# A helical minibinder against NsrR

The binder covers a largely helical surface of NsrR, an HTH-type transcriptional repressor from Bacteroidota. This surface joins the target's N-terminal segment to a stretch near its C-terminus, and mixes hydrophobic side chains with charged ones.

Target sequence: MFSKTCEYAIRALIFIAQKSKDGSRIGIKDISSGIDSPEYFIAKILQDLSRKGFVQSAKGPNGGFYMDDANLEQSVADIVREIDGDKLFSGCGLGLKECSEDHPCPIHNDFKHIRQEIKTMLEESRIQLFVENLDLKLTFLKQ

Starting design: MSESEREFYLKRAEIAVKLAKKLGLDTKELEEFLKEAKENPKDTKAAAYAAFFMFLLALFRSSG

A model of the two together, with the target as the first chain:
């Protein structure tokens, strides 16, 4: 389905966006704690995303990560394409780990339509909309 | 929030539950948030997005 890199990237970006709303810059240690990820893992992800323009970083004693307006307008689908490529959206399927010849899932014959519905939902899901609607539900990021 | 906006967010949450069921994913938390969204008009948007986010997490975790 999706890579662990992609999952942690999306969780980290939402966390950063929520925590940086007041102009704060969020450090790796706080992000790691906030989403329950090893520091080295999330640091590599965020360094790559920052280089590609998906998140901003600032140096210095008040430095860290934050998201500007252009970053907030990016969709979850944009992030998935950058990390996992287009194969999920245009390839043979969602790559469900338990869906095989030995364990056919209930959606095997309907996979094309389900893929399109998921693609549409991901394309419509701007980072800003999660920030606006999940302020009281930050615990989801640790699960 | 207008009735058309409420319908929009509820529809997204209902689609997420439907897809989760078709994919064989755990829908317990998604259905709890969908119920919250239907029963609490002031919280409809937030609860519907919580259900949708739980769906995304379930998808991410089903791959590994």
């Amino acid at each position: 389905m999706f890579s662990k890199t992609c999952e942690y990237a999306i969780r980290a970006l939402i966390f950063i966006a929520q925590k940086s709303k007041d102009g704060s810059r969020i450090g790796i240690k706080d992000i790691s704690s906030g989403i329950d990820s090893p520091e080295y893992f999330i640091a590599k992800i965020l360094q790559d995303l920052s280089r590609k323009g998906f998140v901003q970083s600032a140096k210095g004693p008040n430095g860290g990560f934050y998201m500007d307006d252009a970053n907030l307008e990016q969709s979850v689908a944009d992030i998935v394409r950058e990390i996992d490529g287009d194969k999920l959206f245009s390839g043979c399927g969602l790559g469900l780990k338990e869906c095989s010849e030995d364990h056919p899932c209930p959606i095997h014959n309907d996979f094309k339509h389900i893929r399109q519905e998921i693609k549409t939902m991901l394309e419509e899901s701007r980072i800003q909309l999660f920030v606006e609607n999940l302020d009281l539900k930050l615990t989801f990021l640790k699960q | 929030m207008s009735e058309s906006e409420r319908e929009f967010y509820l529809k997204r949450a209902e689609i997420a539950v439907k897809l989760a069921k078709k994919l064989g994913l755990d829908t317990k938390e998604l259905e709890e948030f969908l119920k919250e969204a239907k029963e609490n008009p002031k919280d409809t948007k937030a609860a519907a997005y919580a259900a949708f986010f739980m769906f995304l997490l379930a998808l991410f975790r089903s791959s590994g």

The binder has 64 residues and meets the target mainly through helices 1 and 3. All structures and binding effects here are computed predictions; none is measured. Each step makes substitutions in the best binder so far, the template, and is compared with it.

## Helix 1 and the C-terminal tip

Step 1 combines R12Y, F53V and F60W, and the predicted effect is negative. In the template, Arg12 forms a salt bridge with target Glu124, Phe53 lies against target Ile14, Phe130, Phe140 and Leu141, and Phe60 meets target Phe2, Glu7 and Ile10. The variant has no reliable pose, so lost charge, lost bulk and crowding are all possible causes.

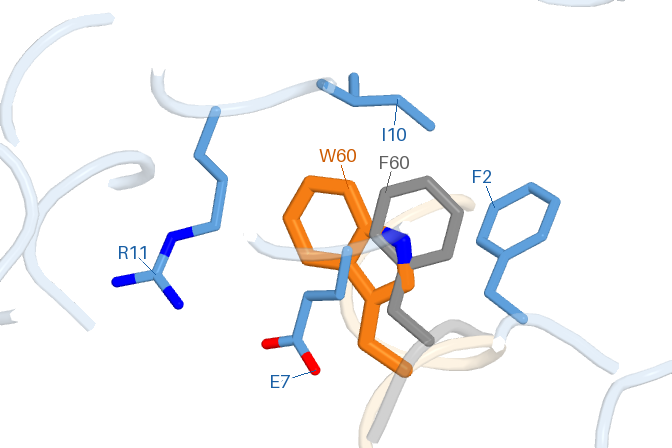
F60W near target Phe2, Glu7, Ile10 and Arg11, with the old side chain gray, the new one orange and target residues blue. The close-ups each come from a single predicted structure, whose polar contacts are dashed; the description keeps to bonds found in a majority of the models.

Step 2 introduces I15K, K18R and G64Q, for a predicted gain. Lys15 rests on target Met121, which Ile15 only grazed, while Arg18 gives up the salt bridge of Lys18 with target Glu117. Gln64, unlike glycine, reaches target Ser3 and Lys4 and hydrogen-bonds to Glu7, plausibly securing the binder's tip. This becomes the template.

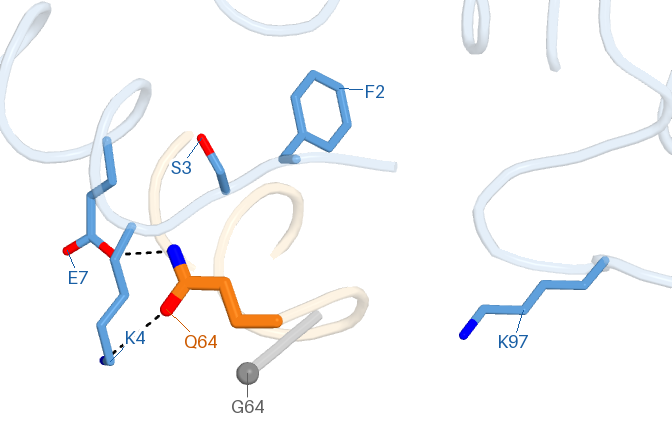
G64Q beside target Phe2, Ser3, Lys4 and Glu7.

With Y9I and F55L, step 3 gives a large predicted loss. Tyr9 had touched target Asn133, and Phe55 target Met121. Smaller aliphatic side chains may fill these spaces poorly, but no dependable pose emerges to confirm it.

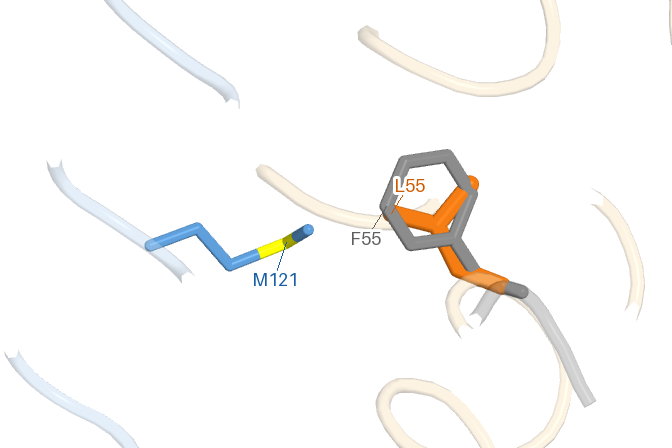
F55L next to target Met121.

Step 4 makes K15L and R61N, and the predicted effect is strongly negative. Leu15 keeps target Met121 and adds Glu117. The short, neutral Asn61 abandons Arg61's salt bridge with target Glu7 and its hydrogen bond to the Gln143 backbone, making it the likelier cause.

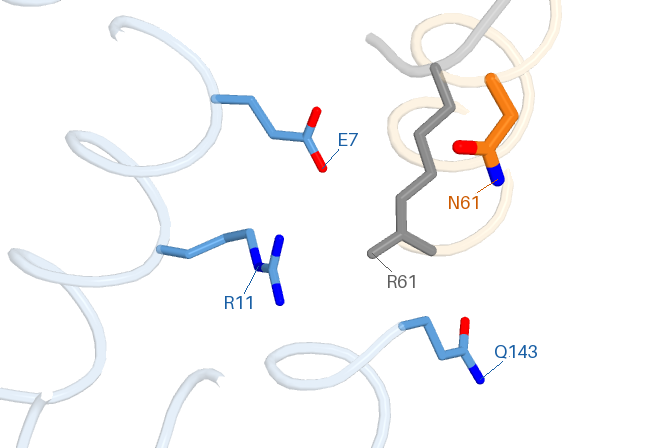
R61N with target Glu7, Arg11 and Gln143.

Step 5, M54D with S63L, brings a large predicted loss. Aspartate puts a charge where Met54 lay on target Phe140, and leucine removes the hydroxyl from Ser63, a residue that hydrogen-bonds to the target's Phe2 backbone. Either could matter, as the variant's placement is uncertain.

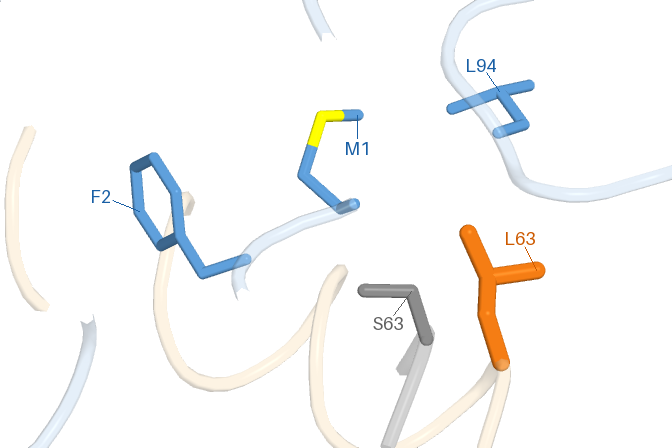
S63L near target Met1, Phe2 and Leu94.

Step 6 pairs L19K with F60W, also a large predicted loss without a reliable pose. Leu19 had covered target Glu117 and Met121, and Phe60 sat among target Phe2, Glu7, Ile10 and Val80. Tryptophan may be too big here, although neither variant carrying it tests it alone.

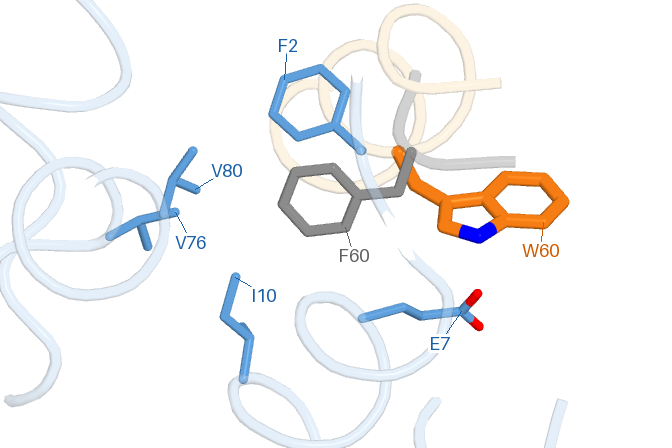
F60W, laid onto the earlier design's pose, among target Phe2, Glu7, Ile10, Val76 and Val80.

## Helix 3 and the patch around target Phe130

Step 7 tries F52W and M54F, and the predicted effect is neutral. Trp52 retains target Met121 but leaves Ser125 and Phe130, while Phe54 takes over methionine's contact with target Phe140. The extra aromatic bulk reaches no new partners, and the template stays.

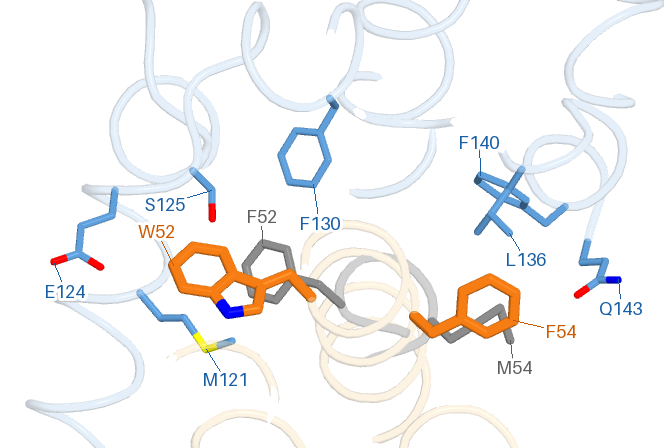
F52W and M54F with target Met121, Ser125, Phe130 and Phe140.

For F53L and F55L in step 8, the predicted loss is large. Phe53 had spanned target Ile14, Phe130, Leu134, Phe140 and Leu141, and Phe55 met target Met121. No pose can be trusted, but leucine preserves hydrophobicity, so ring size or shape may matter at one or both sites.

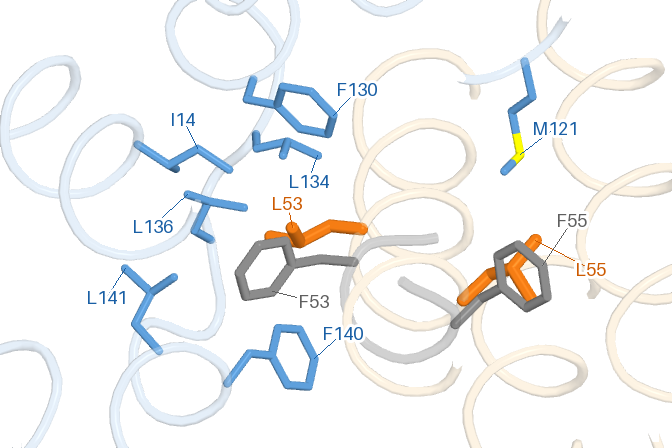
F53L and F55L near target Ile14, Met121, Phe130 and Phe140.

Step 9 makes Y49M and F53Y, with a positive predicted effect. Flexible Met49 keeps tyrosine's contacts with target Leu129, Phe130 and Asn133 and adds Leu134. Tyr53 holds its ring against target Ile14, Phe130 and Leu134, exchanging Phe140 and Leu141 for Thr139. The pair may fit this patch more closely, and both are carried forward.

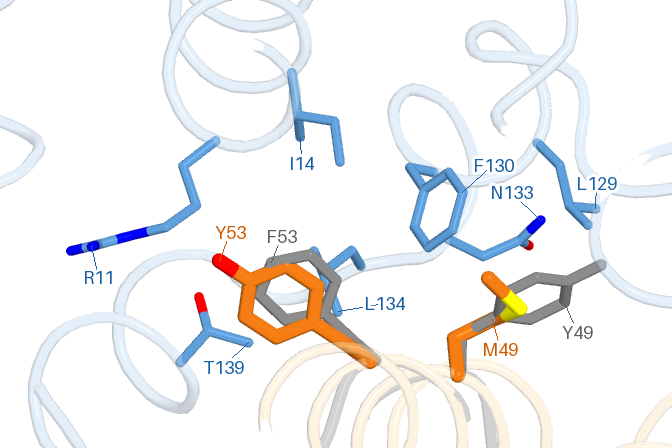
F53Y and Y49M with target Ile14, Leu129, Phe130, Leu134 and Thr139.

## The target's N-terminal segment and the helix 1 flank

Step 10 brings D43N, F60M and S63T, and a predicted gain. Position 43 has no stable target contact either way. Met60 keeps target Phe2, Glu7 and Ile10 but loses Val80, and Thr63 preserves serine's contacts with target Met1 and the Phe2 backbone. These contacts do not explain the gain. All three enter the template.

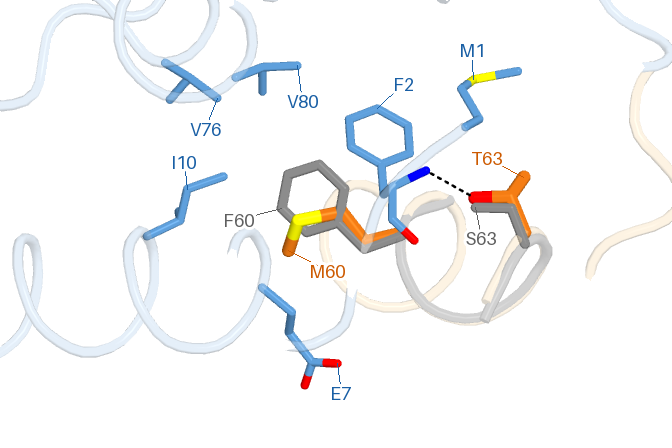
F60M and S63T near target Met1, Phe2, Glu7 and Ile10.

In step 11, F33A, M60F and Q64G produce a predicted loss. Ala33 cannot reach target Leu138 and Lys142 as Phe33 did, and Gly64 forfeits glutamine's hydrogen bonds to target Ser3, Lys4 and Glu7. Phe60 has the same partners as Met60, so the two shortened side chains seem more likely responsible.

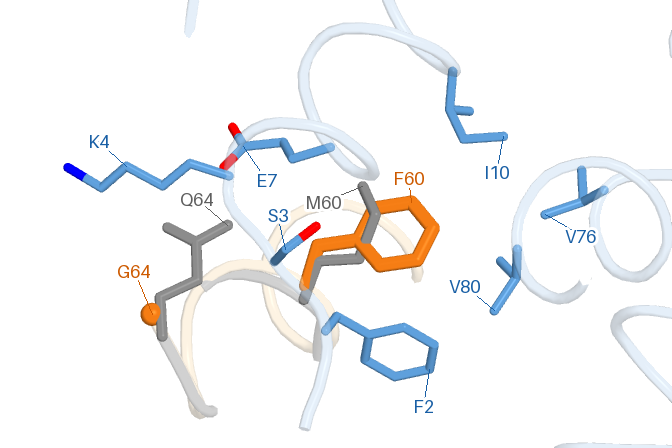
M60F and Q64G beside target Phe2, Ser3, Lys4, Glu7 and Ile10.

Step 12, K15R with L23I, leaves predicted binding about level. Arg15 stays on target Met121 and forms salt bridges with Glu117 and Glu124, while Ile23 touches target Ile114 as leucine did. The cost of taking charges out of water may offset the new pairing. Neither substitution is kept.

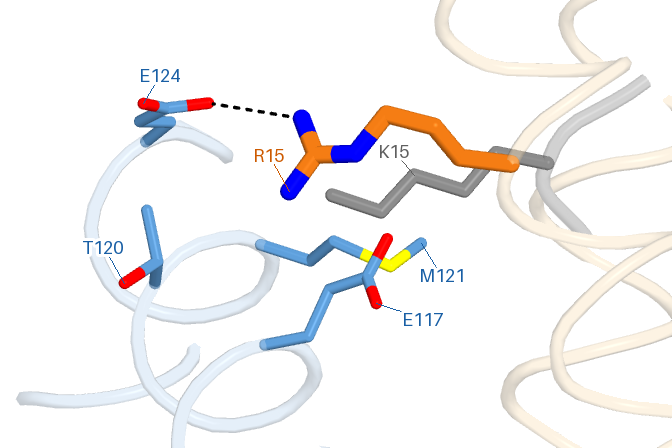
K15R with target Glu117, Met121 and Glu124.

Step 13 combines K45F and L56I, and the predicted effect is strongly negative. Phe45 only brushes target Asn133, against which Lys45 rested. Ile56 contacts target Phe130 instead of Val76, and binder Phe8 leaves target Leu129. Isoleucine's branch close to the backbone may disturb the helix's seating, though its effect is not isolated.

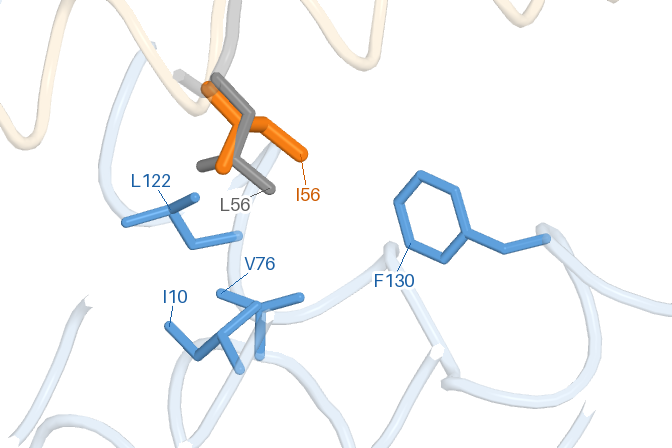
L56I among target Ile10, Val76, Leu122 and Phe130.

R12Q, R61N and T63I give a large predicted loss in step 14. Gln12 loses arginine's hydrogen bond to target Ser125 and contact with Leu129, and Asn61 loses the salt bridge with target Glu7. Ile63 reaches target Leu94 but drops the hydrogen bond to the Phe2 backbone. Binder Gln64 also releases Glu7, so the polar anchoring appears broadly weakened.

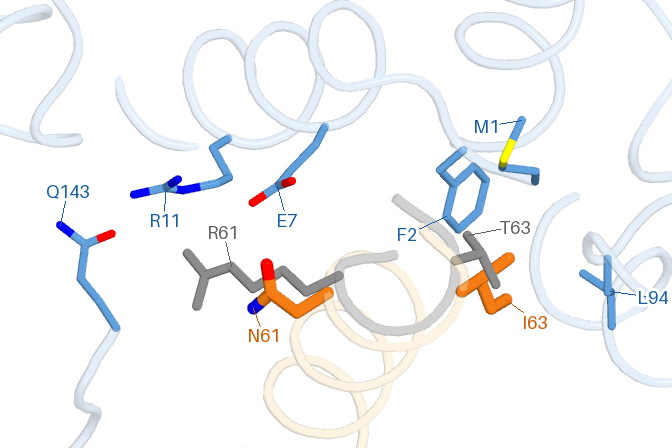
T63I and R61N with target Met1, Phe2, Glu7 and Leu94.

Step 15 makes F52V, R61E and Q64R, with a neutral predicted effect. Val52 keeps target Phe130 but leaves Met121 and Ser125. Glu61 puts a like charge beside target Glu7, yet Arg64 now forms the salt bridge with that residue. Moving the positive partner may compensate, which would explain the contrast with the Asn61 variants. The template is unchanged.

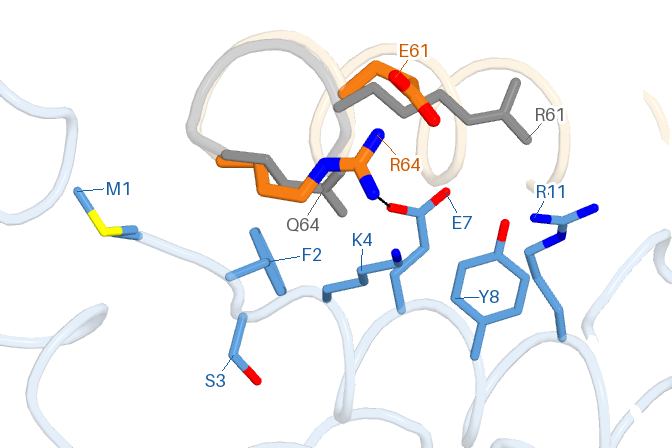
Q64R and R61E near target Lys4, Glu7 and Arg11.

## Around target Met121 and Leu136

Step 16 pairs A47Y with F52V, and the predicted effect is positive. Tyr47 reaches target Leu136, where alanine had no lasting contact. Val52 again touches only target Phe130, while binder Ala16 now meets target Met121, and binder Leu19 and Leu23 meet target Ile118. The smaller valine may let helix 1 settle closer, though valine accompanied no gain in step 15. Both substitutions join the template.

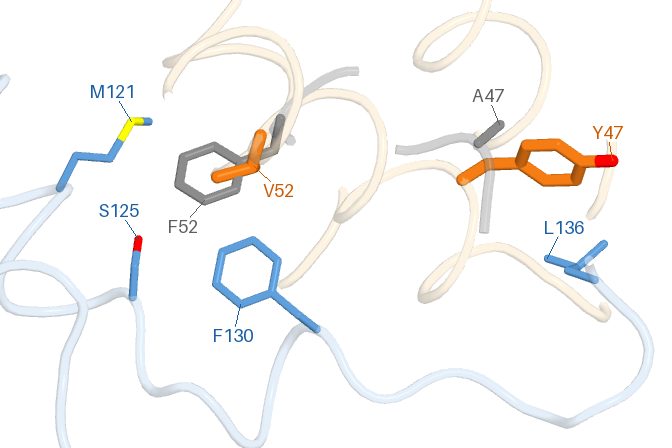
F52V and A47Y with target Met121, Ser125, Phe130 and Leu136.

Step 17 introduces A16I, R18H and V52L, for a predicted loss. His18 loses the salt bridge that Arg18 makes with target Glu117 in this template. Ile16 stays on target Met121 and Leu52 adds it to Phe130, but binder Leu19 and Leu23 leave target Ile118. The added bulk may push helix 1 outward.

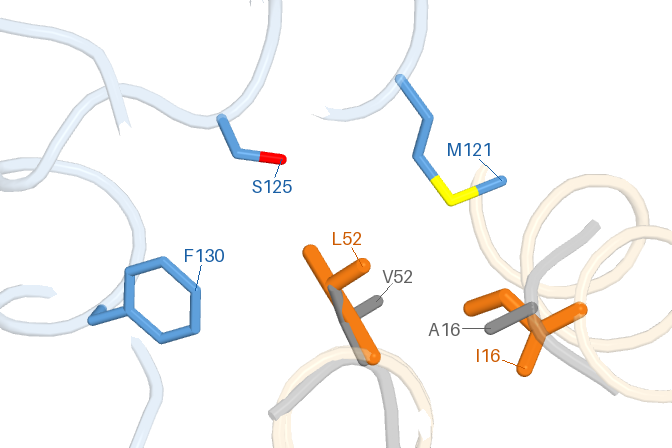
V52L and A16I near target Met121, Ser125 and Phe130.

## What the target wants

The best design comes from step 16, with a confidently modelled interface and a large predicted gain over the start. It carries I15K, K18R, D43N, A47Y, Y49M, F52V, F53Y, F60M, S63T and G64Q.

Final design: MSESEREFYLKRAEKAVRLAKKLGLDTKELEEFLKEAKENPKNTKAYAMAAVYMFLLALMRSTQ

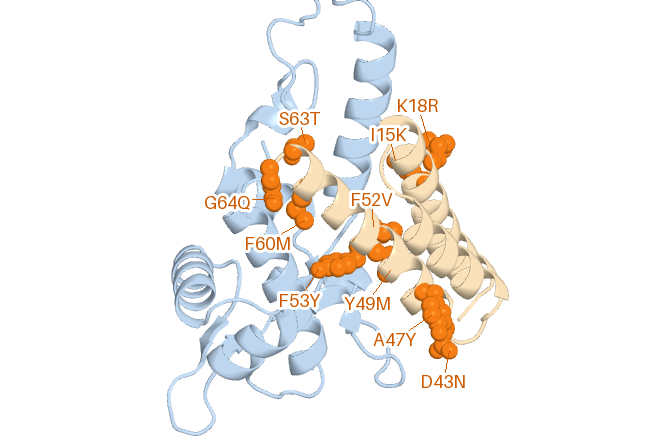
The final complex, with the target pale blue, the binder pale orange and side chains that differ from the start as orange spheres.

Because substitutions come in groups, each preference is an inference. The predictions favor a hydrophobic face on helix 3, with Met49, Val52, Leu56 and an aromatic ring at 53 around target Phe130, Phe55 on target Met121, and Tyr47 on target Leu136. On helix 1, they favor leucines at 19 and 23 against target Ile118, a small residue at 16, and basic side chains at 12, 15 and 18 facing target Glu117 and Glu124.

At the target's N-terminus, they favor methionine at binder position 60, a small hydroxyl side chain at 63, a long polar one at 64, and an arginine at 61 or 64 to pair with target Glu7.

They argue against replacing the rings at binder positions 53 and 55 with aliphatic groups, putting tryptophan at 60 or a purely hydrophobic residue at 63, charging positions 19 or 54, and leaving target Glu7 without a positive partner.